# Side-chain replacements in a nanobody directed at chorismate mutase

The starting design was a nanobody (VHH) of 117 residues, modelled against a largely helical surface of a chorismate mutase from Chloroflexota. All structures and binding outcomes described here were computed, and none was measured.

Target sequence: MSKVRGIRGATTVHKNTKDEVIKATQEMLSDIVDKNKLKIDDIAAAIFTTTEDVDSEFPAYAARMMGWEYVALLDNTQMKVPNSLKLCIRVLLLVNTDIPANQIENVYLHQAVNLRKKR

Starting nanobody: QVQLVESGGGLVQAGDSLRLSCAASGRTENVFLMGWFRQAPGKERERVASIFIKVGITDYADSVKGRFTISRDNAKRTLYLQMNTLKPEDTAVYYCAAKDSSARYYWGQGTQVTVSS

A model of the two together, with the target as the first chain:
């Protein structure tokens, strides 16, 4: 029986433009789907955040335009923390899957690679 | 499944123009990204141009900016690559590619472009 799992993603844009937000979001979502072999129908929700310097387009719009028509989508502002990563788009996916928690593949692209846990 | 068929390749002289076509068929409703890639002998396949289908955003490799134009015919489900001011270094097999929402890539069989000096 499948379980609910969270899958994290993060990426950055070079410039705060509509085109850059859409491209970066679709790249990140496509990579999450590929690495975890997801079916879109099994994605219950996508919760996005952007840092305050990314406000030219909704990441949820990018998801809808790549065919995520029935996935629940929510856009939020990322909590401010001094000296944190700028120009950043993050997502939390809630998915139904048989993948064990320790085999979930989170995705960190471009300048967001520094958000991986240190081990 | 998505099927892609390229056409329009050939032998041309440096400075000439050429237009490649890619006819897409099959289950194309979930394709969100299409593009052109090329592979010269002894080199890795490289991205030339891409288009995000529903939003119409285009992107180009630096080596072809200003010379190549990617476009799409909405009625025909056909992708084009207009190649102007061709150079011998543009000689390659050109592949049409599509990516769907499941992150699967689909590739055409390629069309040869040869640019003589």
């Amino acid at each position: 029986m499948s379980k609910v799992r969270g899958i994290r993603g993060a990426t950055t844009v070079h410039k705060n433009t509509k085109d850059e937000v859409i491209k970066a979001t679709q790249e990140m979502l496509s990579d999450i789907v590929d690495k975890n072999k997801l079916k879109i129908d099994d994605i219950a929700a996508a919760i996005f955040t952007t840092t305050e310097d990314v406000d030219s387009e909704f990441p949820a719009y990018a998801a809808r335009m790549m065919g995520w028509e029935y996935v629940a989508l929510l856009d939020n502002t990322q909590m401010k923390v001094p000296n944190s990563l700028k120009l950043c788009i993050r997502v939390l996916l809630l998915v139904n899957t048989d993948i064990p928690a320790n085999q979930i593949e989170n995705v960190y692209l471009h300048q967001a690679v520094n958000l991986r846990k240190k081990r | 499944q998505v099927q892609l068929v390229e056409s329009g390749g050939g032998l041309v002289q440096a400075g000439d123009s050429l237009r490649l076509s890619c006819a897409a068929s099959g289950r194309t409703e979930n394709v969100f990204l299409m593009g052109w890639f090329r592979q010269a002998p002894g080199k890795e396949r490289e991205r030339v141009a891409s288009i995000f289908i529903k939003v119409g955003i285009t992107d180009y490799a630096d080596s072809v900016k200003g010379r190549f134009t990617i476009s799409r015919d909405n009625a025909k489900r056909t992708l084009y690559l207009q190649m102007n001011t061709l150079k011998p270094e543009d000689t390659a097999v050109y592949y049409c590619a599509a990516k769907d929402s499941s992150a699967r890539y689909y590739w055409g069989q390629g069309t040869q472009v040869t640019v003589s000096s």

Residues were numbered sequentially along each chain, not by an antibody scheme. In the binder's CDR1, F32 lay against target Q26, S30 and M66. In CDR2, F52 met target K23 and Q26, K54 met target M65, V55 rested on target I22, Y61 and M65, and I57 on target D19, I22 and K23. In CDR3, K99 formed a hydrogen bond to target S30, and A103 sat against target D34. Each candidate was made from the current lead, initially this design, and compared with it.

1. Binding after F32N+F52L+I57T+A103F was predicted to be far worse than that of the current lead. The candidate could not be placed reliably on the target, so its contacts were unknown. It had lost the aromatic rings beside target Q26, shortened the side chain on target I22 and put a bulky ring where alanine had met target D34. Any of these changes could have been responsible.

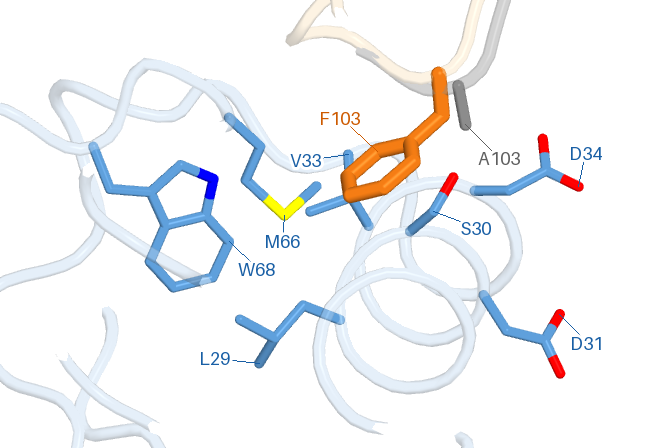
Binder A103F laid onto the lead's pose, with the old side chain in gray, the new one in orange and target residues, including S30, V33 and D34, in blue. The close-ups each come from a single predicted structure, whose polar contacts are dashed; only those that persist from model to model count as bonds in the text.

2. Modelling suggested that, upon V55L+D59E+K99R+A103V, the binder lost much of its affinity. No dependable pose emerged. Every replacement enlarged a side chain, including the valine next to target I22, Y61 and M65 and the lysine bonded to target S30. Crowding was therefore plausible, although it could not be assigned to one position.

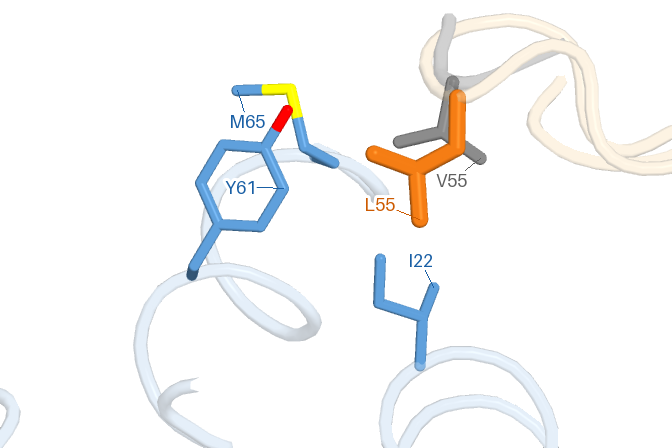
Binder V55L superimposed on the lead's pose, beside target I22, Y61 and M65.

3. There was reason to expect that F32Y+A103L made binding much weaker. The geometry of the complex was left uncertain. Tyrosine added a hydroxyl to the ring lying on target Q26, S30 and M66, while leucine brought a larger nonpolar group to the charged target D34. Either a poorly accommodated hydroxyl or the extra bulk might have disturbed the fit.

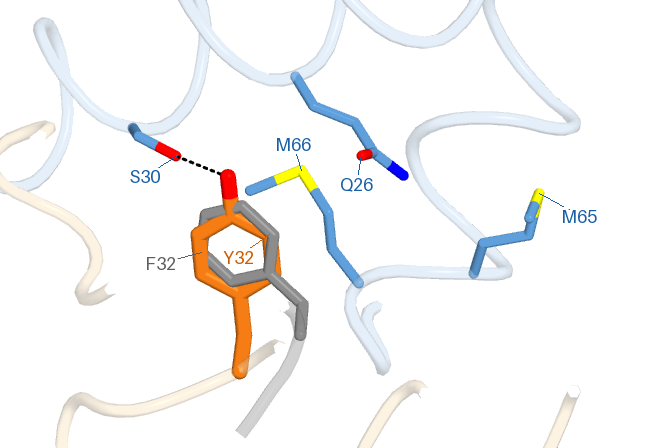
Binder F32Y with target Q26, S30, M65 and M66.

4. Computed binding after V55A+I57V+S102N+A103L was far worse than that of the current lead, and no convincing arrangement was found. The CDR2 replacements trimmed nonpolar side chains around target I22, whereas those in CDR3 added volume near target V33 and D34. Lost packing and new crowding were both possible explanations.

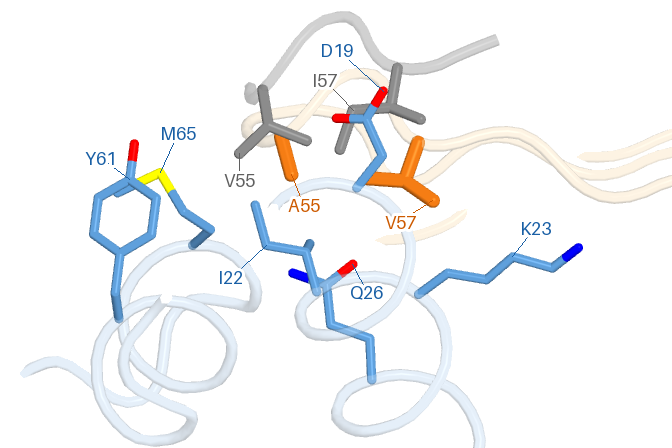
Binder I57V and V55A near target D19, I22, K23, Y61 and M65.

5. Upon V55T+S101G, the modelled binder lost affinity. T55 lay against target D19 and I22, without the valine's contacts to Y61 and M65, and binder I57 lost its contact with target I22. In CDR3, S101 had only grazed target V33, I40 and M66, whereas G101 made a backbone hydrogen bond to target W68; binder A103 also reached target V33. Exchanging a methyl for a hydroxyl beside a hydrophobic patch may have outweighed these new contacts, but the replacements were not separated.

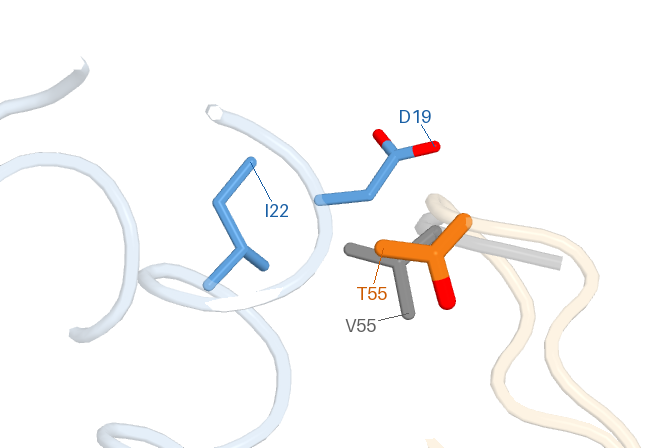
Binder V55T beside target D19 and I22, with the old binder laid onto the new pose.

6. I57V+D59Q+K99R+A103V was expected to weaken binding greatly. In the lead, the affected side chains had met target D19, I22, K23, S30 and D34, with D59 of the binder's CDR2 only brushing K23. Without a trustworthy model of the new complex, the contacts could not explain the loss.

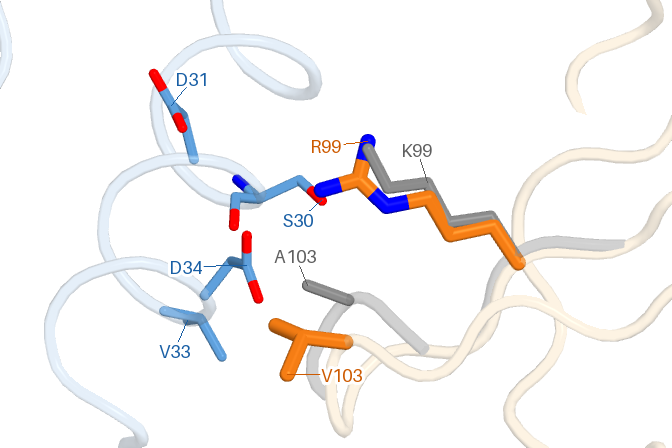
Binder A103V and K99R laid onto the lead's pose, near target S30, D31, V33 and D34.

7. Predicted binding after F52W was better than that of the starting design, and this candidate became the current lead. Phenylalanine had contacted target K23 and Q26, whereas tryptophan kept only K23, and binder F32 lost its contact with target S30. These changes did not themselves explain the gain. The broader indole may have covered the aliphatic stem of K23 more fully, and in the new model binder D59 formed a salt bridge with that same lysine.

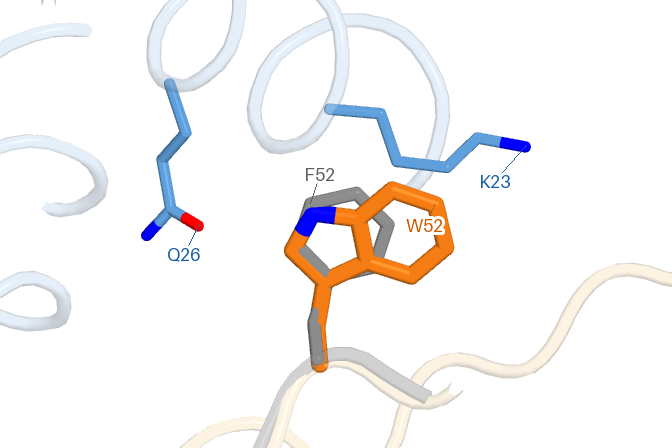
Binder F52W with target K23 and Q26.

8. Modelling suggested that D59N+A103S cost the binder much of its affinity. Its position on the target could not be established. Asparagine kept roughly the shape of aspartate but lacked the charge that had paired with target K23, while serine added a hydroxyl beside target D34. Loss of the salt bridge was a reasonable explanation, though serine may also have contributed.

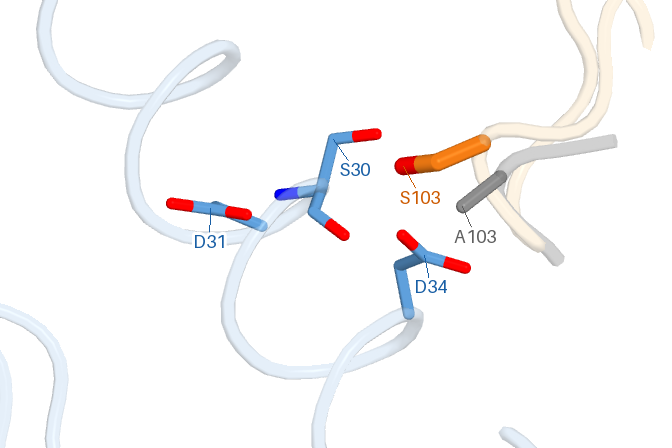
Binder A103S superimposed on the lead's pose, near target S30, D31 and D34.

9. There was reason to expect much weaker binding with I57F+D59N. Again no reliable pose was obtained. The charge facing target K23 was removed, and a rigid ring replaced the isoleucine fitted against target D19, I22 and K23. The recurrence of D59N cast suspicion on it, without excluding a clash from the ring.

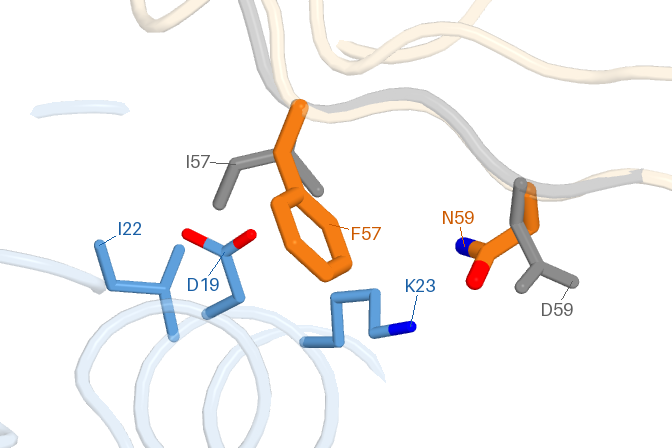
Binder I57F and D59N laid onto the lead's pose, beside target D19, I22 and K23.

10. Binding after D59G alone was computed to be far worse than that of the current lead. Removing the side chain that had paired with target K23 left no well-defined complex. This isolated the importance of binder position 59 and agreed with a role for its negative charge, although glycine might also have loosened the backbone.

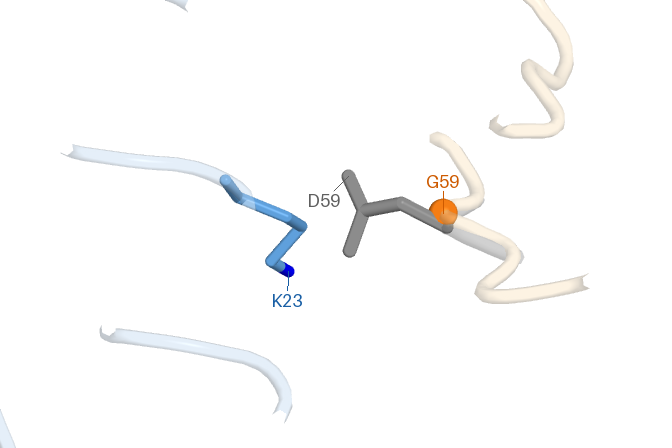
Binder D59G placed on the lead's pose, opposite target K23.

11. Upon W52G, the binder suffered a large loss of predicted affinity and could no longer be positioned with confidence. Glycine offered nothing in place of the ring that had covered target K23. Together with the gain from F52W, this suggested that a broad aromatic surface suited the site.

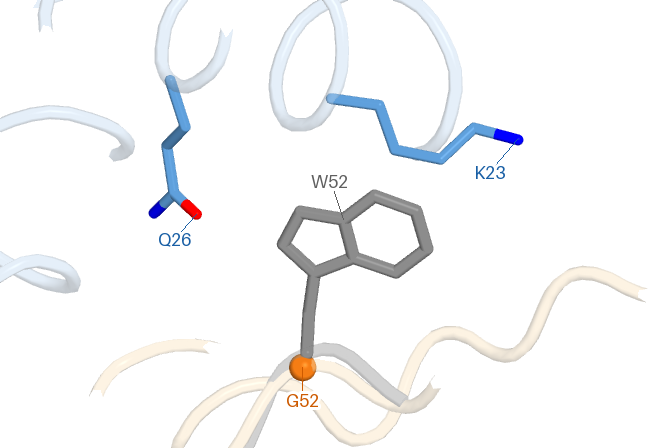
Binder W52G laid onto the lead's pose, with target K23 and Q26.

12. K54S was expected to make binding weaker. Lysine had rested on target M65, whereas serine only skimmed target I22, Q26 and M65. Binder V55 exchanged target M65 for D19, binder I57 exchanged target I22 for E20, and binder F32 regained target S30. CDR2 thus traded nonpolar partners for acidic ones, which implied that the lysine's long hydrocarbon portion had helped to seat it against the methionine.

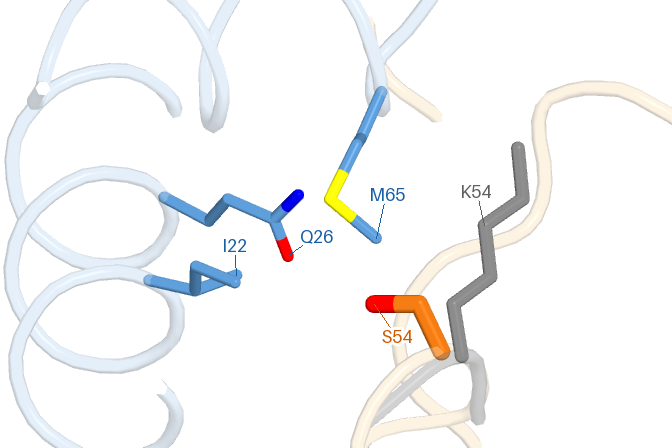
Binder K54S near target I22, Q26 and M65, with the old binder laid onto the new pose.

13. Binding after K54F+S101G was predicted to be better than that of the current lead, and both replacements were carried forward. F54 kept the contact with target M65, offering an aromatic face of the kind that suits methionine. S101, which in this lead had hydrogen-bonded to the backbone of target M66, gave way to a glycine whose backbone bonded to target W68. Binder N30 gained contacts with target M66 and G67, and binder F32 with target S30, while binder V55 and I57 lost target M65 and I22, respectively. Neither replacement could be credited alone, and S101G had also appeared in the unsuccessful fifth candidate.

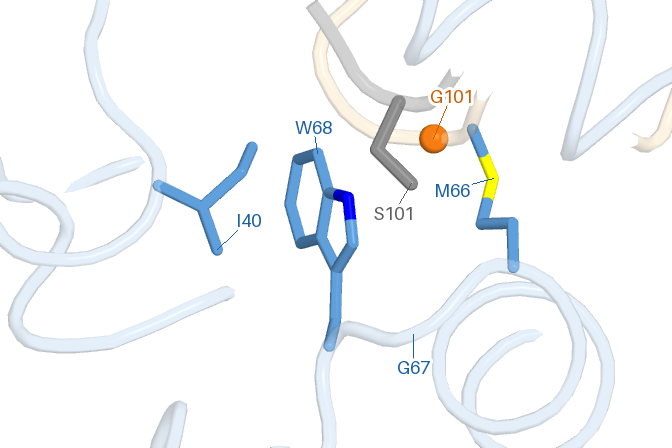
Binder S101G with target I40, M66, G67 and W68.

14. Modelling suggested that, upon I57H+A103G, the binder lost affinity. Histidine retained target K23 but not D19, and glycine scarcely reached target V33 and D34, against which the alanine methyl had fitted. Target D34 acquired a salt bridge with binder K99 and a hydrogen bond with binder Y105. These polar interactions apparently did not compensate for the reduced packing at one or both sites.

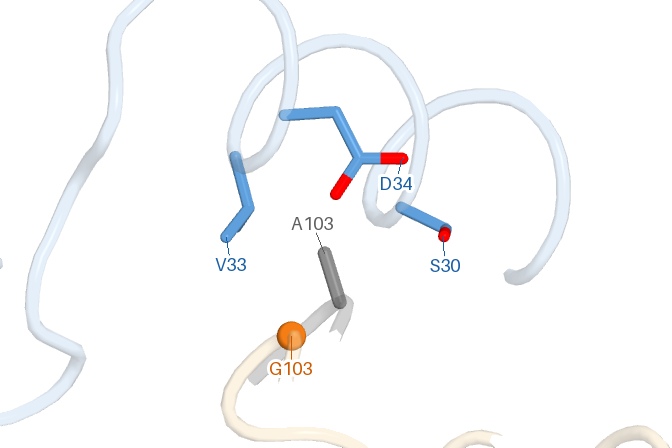
Binder A103G near target S30, V33 and D34.

15. There was reason to expect that E29S made binding neither appreciably stronger nor weaker, and it was not retained. Glutamate and serine at this CDR1 position each made only glancing contact with target M65, so the charge probably contributed little.

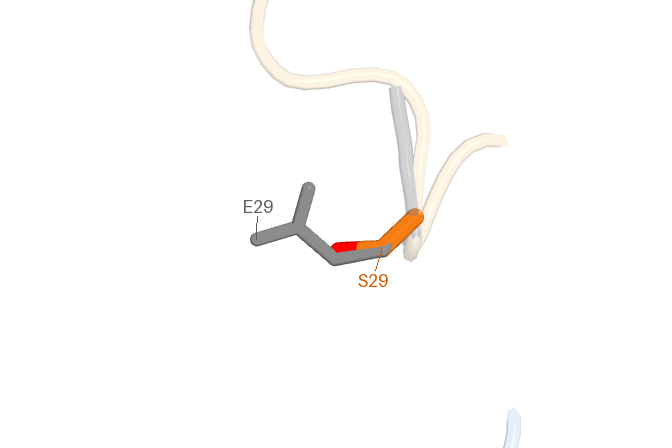
Binder E29S, with no target residue close enough to be drawn.

16. Computed binding after G101F was far worse than that of the current lead. Glycine had brought the CDR3 backbone within hydrogen-bonding distance of target W68, but the phenylalanine candidate had no credible pose. A large ring probably obstructed this close approach, or the loop needed a conformation more accessible to glycine.

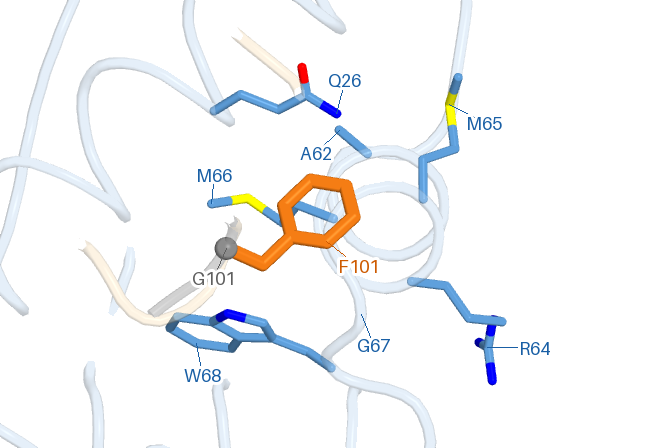
Binder G101F laid onto the lead's pose, among target residues including M65, M66, G67 and W68.

17. Upon N30S+I53V+S102G+Y105L, the modelled binder gained affinity, and the replacements were kept. Serine at binder position 30 retained target M66 but not G67, and G102, like the serine before it, only brushed target V33 and I40. Binder positions 53 and 105 had no persistent target contact before or after, and binder K99 lost its hydrogen bond to target S30. The contacts did not account for the improvement, which might have reflected a change in loop conformation.

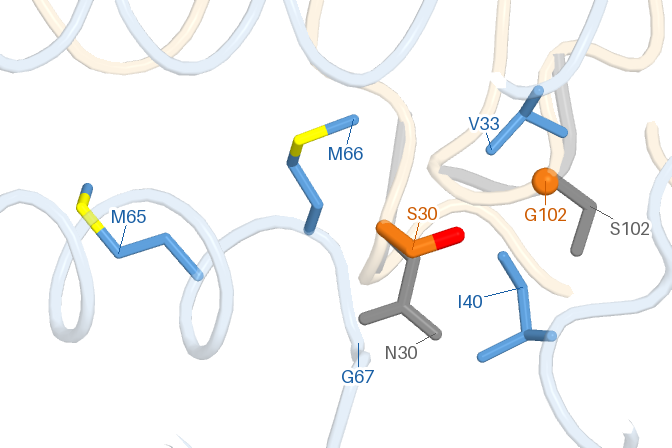
Binder N30S and S102G with target V33, I40, M65, M66 and G67.

This last candidate was the best design overall. It carried N30S+F52W+I53V+K54F+S101G+S102G+Y105L, had a confidently modelled interface and was predicted to bind far better than the starting design.

Final nanobody: QVQLVESGGGLVQAGDSLRLSCAASGRTESVFLMGWFRQAPGKERERVASIWVFVGITDYADSVKGRFTISRDNAKRTLYLQMNTLKPEDTAVYYCAAKDGGARLYWGQGTQVTVSS

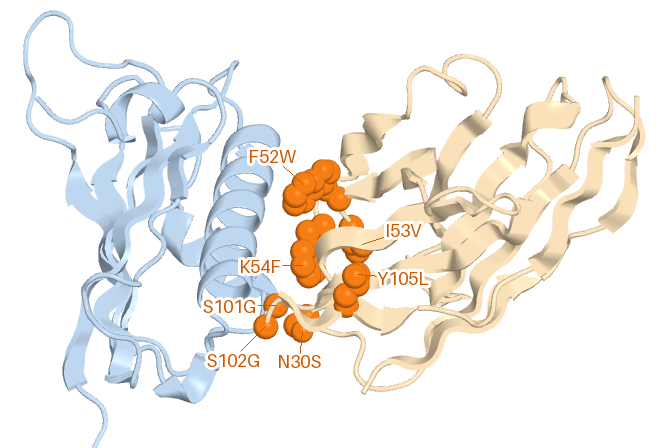
The whole final complex, with the target in pale blue, the binder in pale orange and the side chains that differ from the start as orange spheres.

Taken together, the predictions favoured a binder that met target K23 with a large aromatic residue at position 52 and an aspartate at 59, the preferences best supported by single replacements. At binder position 54 they favoured substantial nonpolar surface against target M65, with phenylalanine succeeding alongside a glycine at 101 whose backbone bonded to target W68. The rest of the interface was carried by binder F32 on target Q26, S30 and M66, binder S30 on target M66, the branched aliphatic V55 and I57 along target D19, I22 and K23, and the small A103 against target V33 and D34.

The predictions argued against removing the binder's side chain at 52 or 59, shortening 54 to serine, or placing a bulky ring at 101. Every candidate altered at binder position 32, 55, 57, 99 or 103 also fared worse, but always with several replacements at once, so keeping the original residues there was a more tentative preference.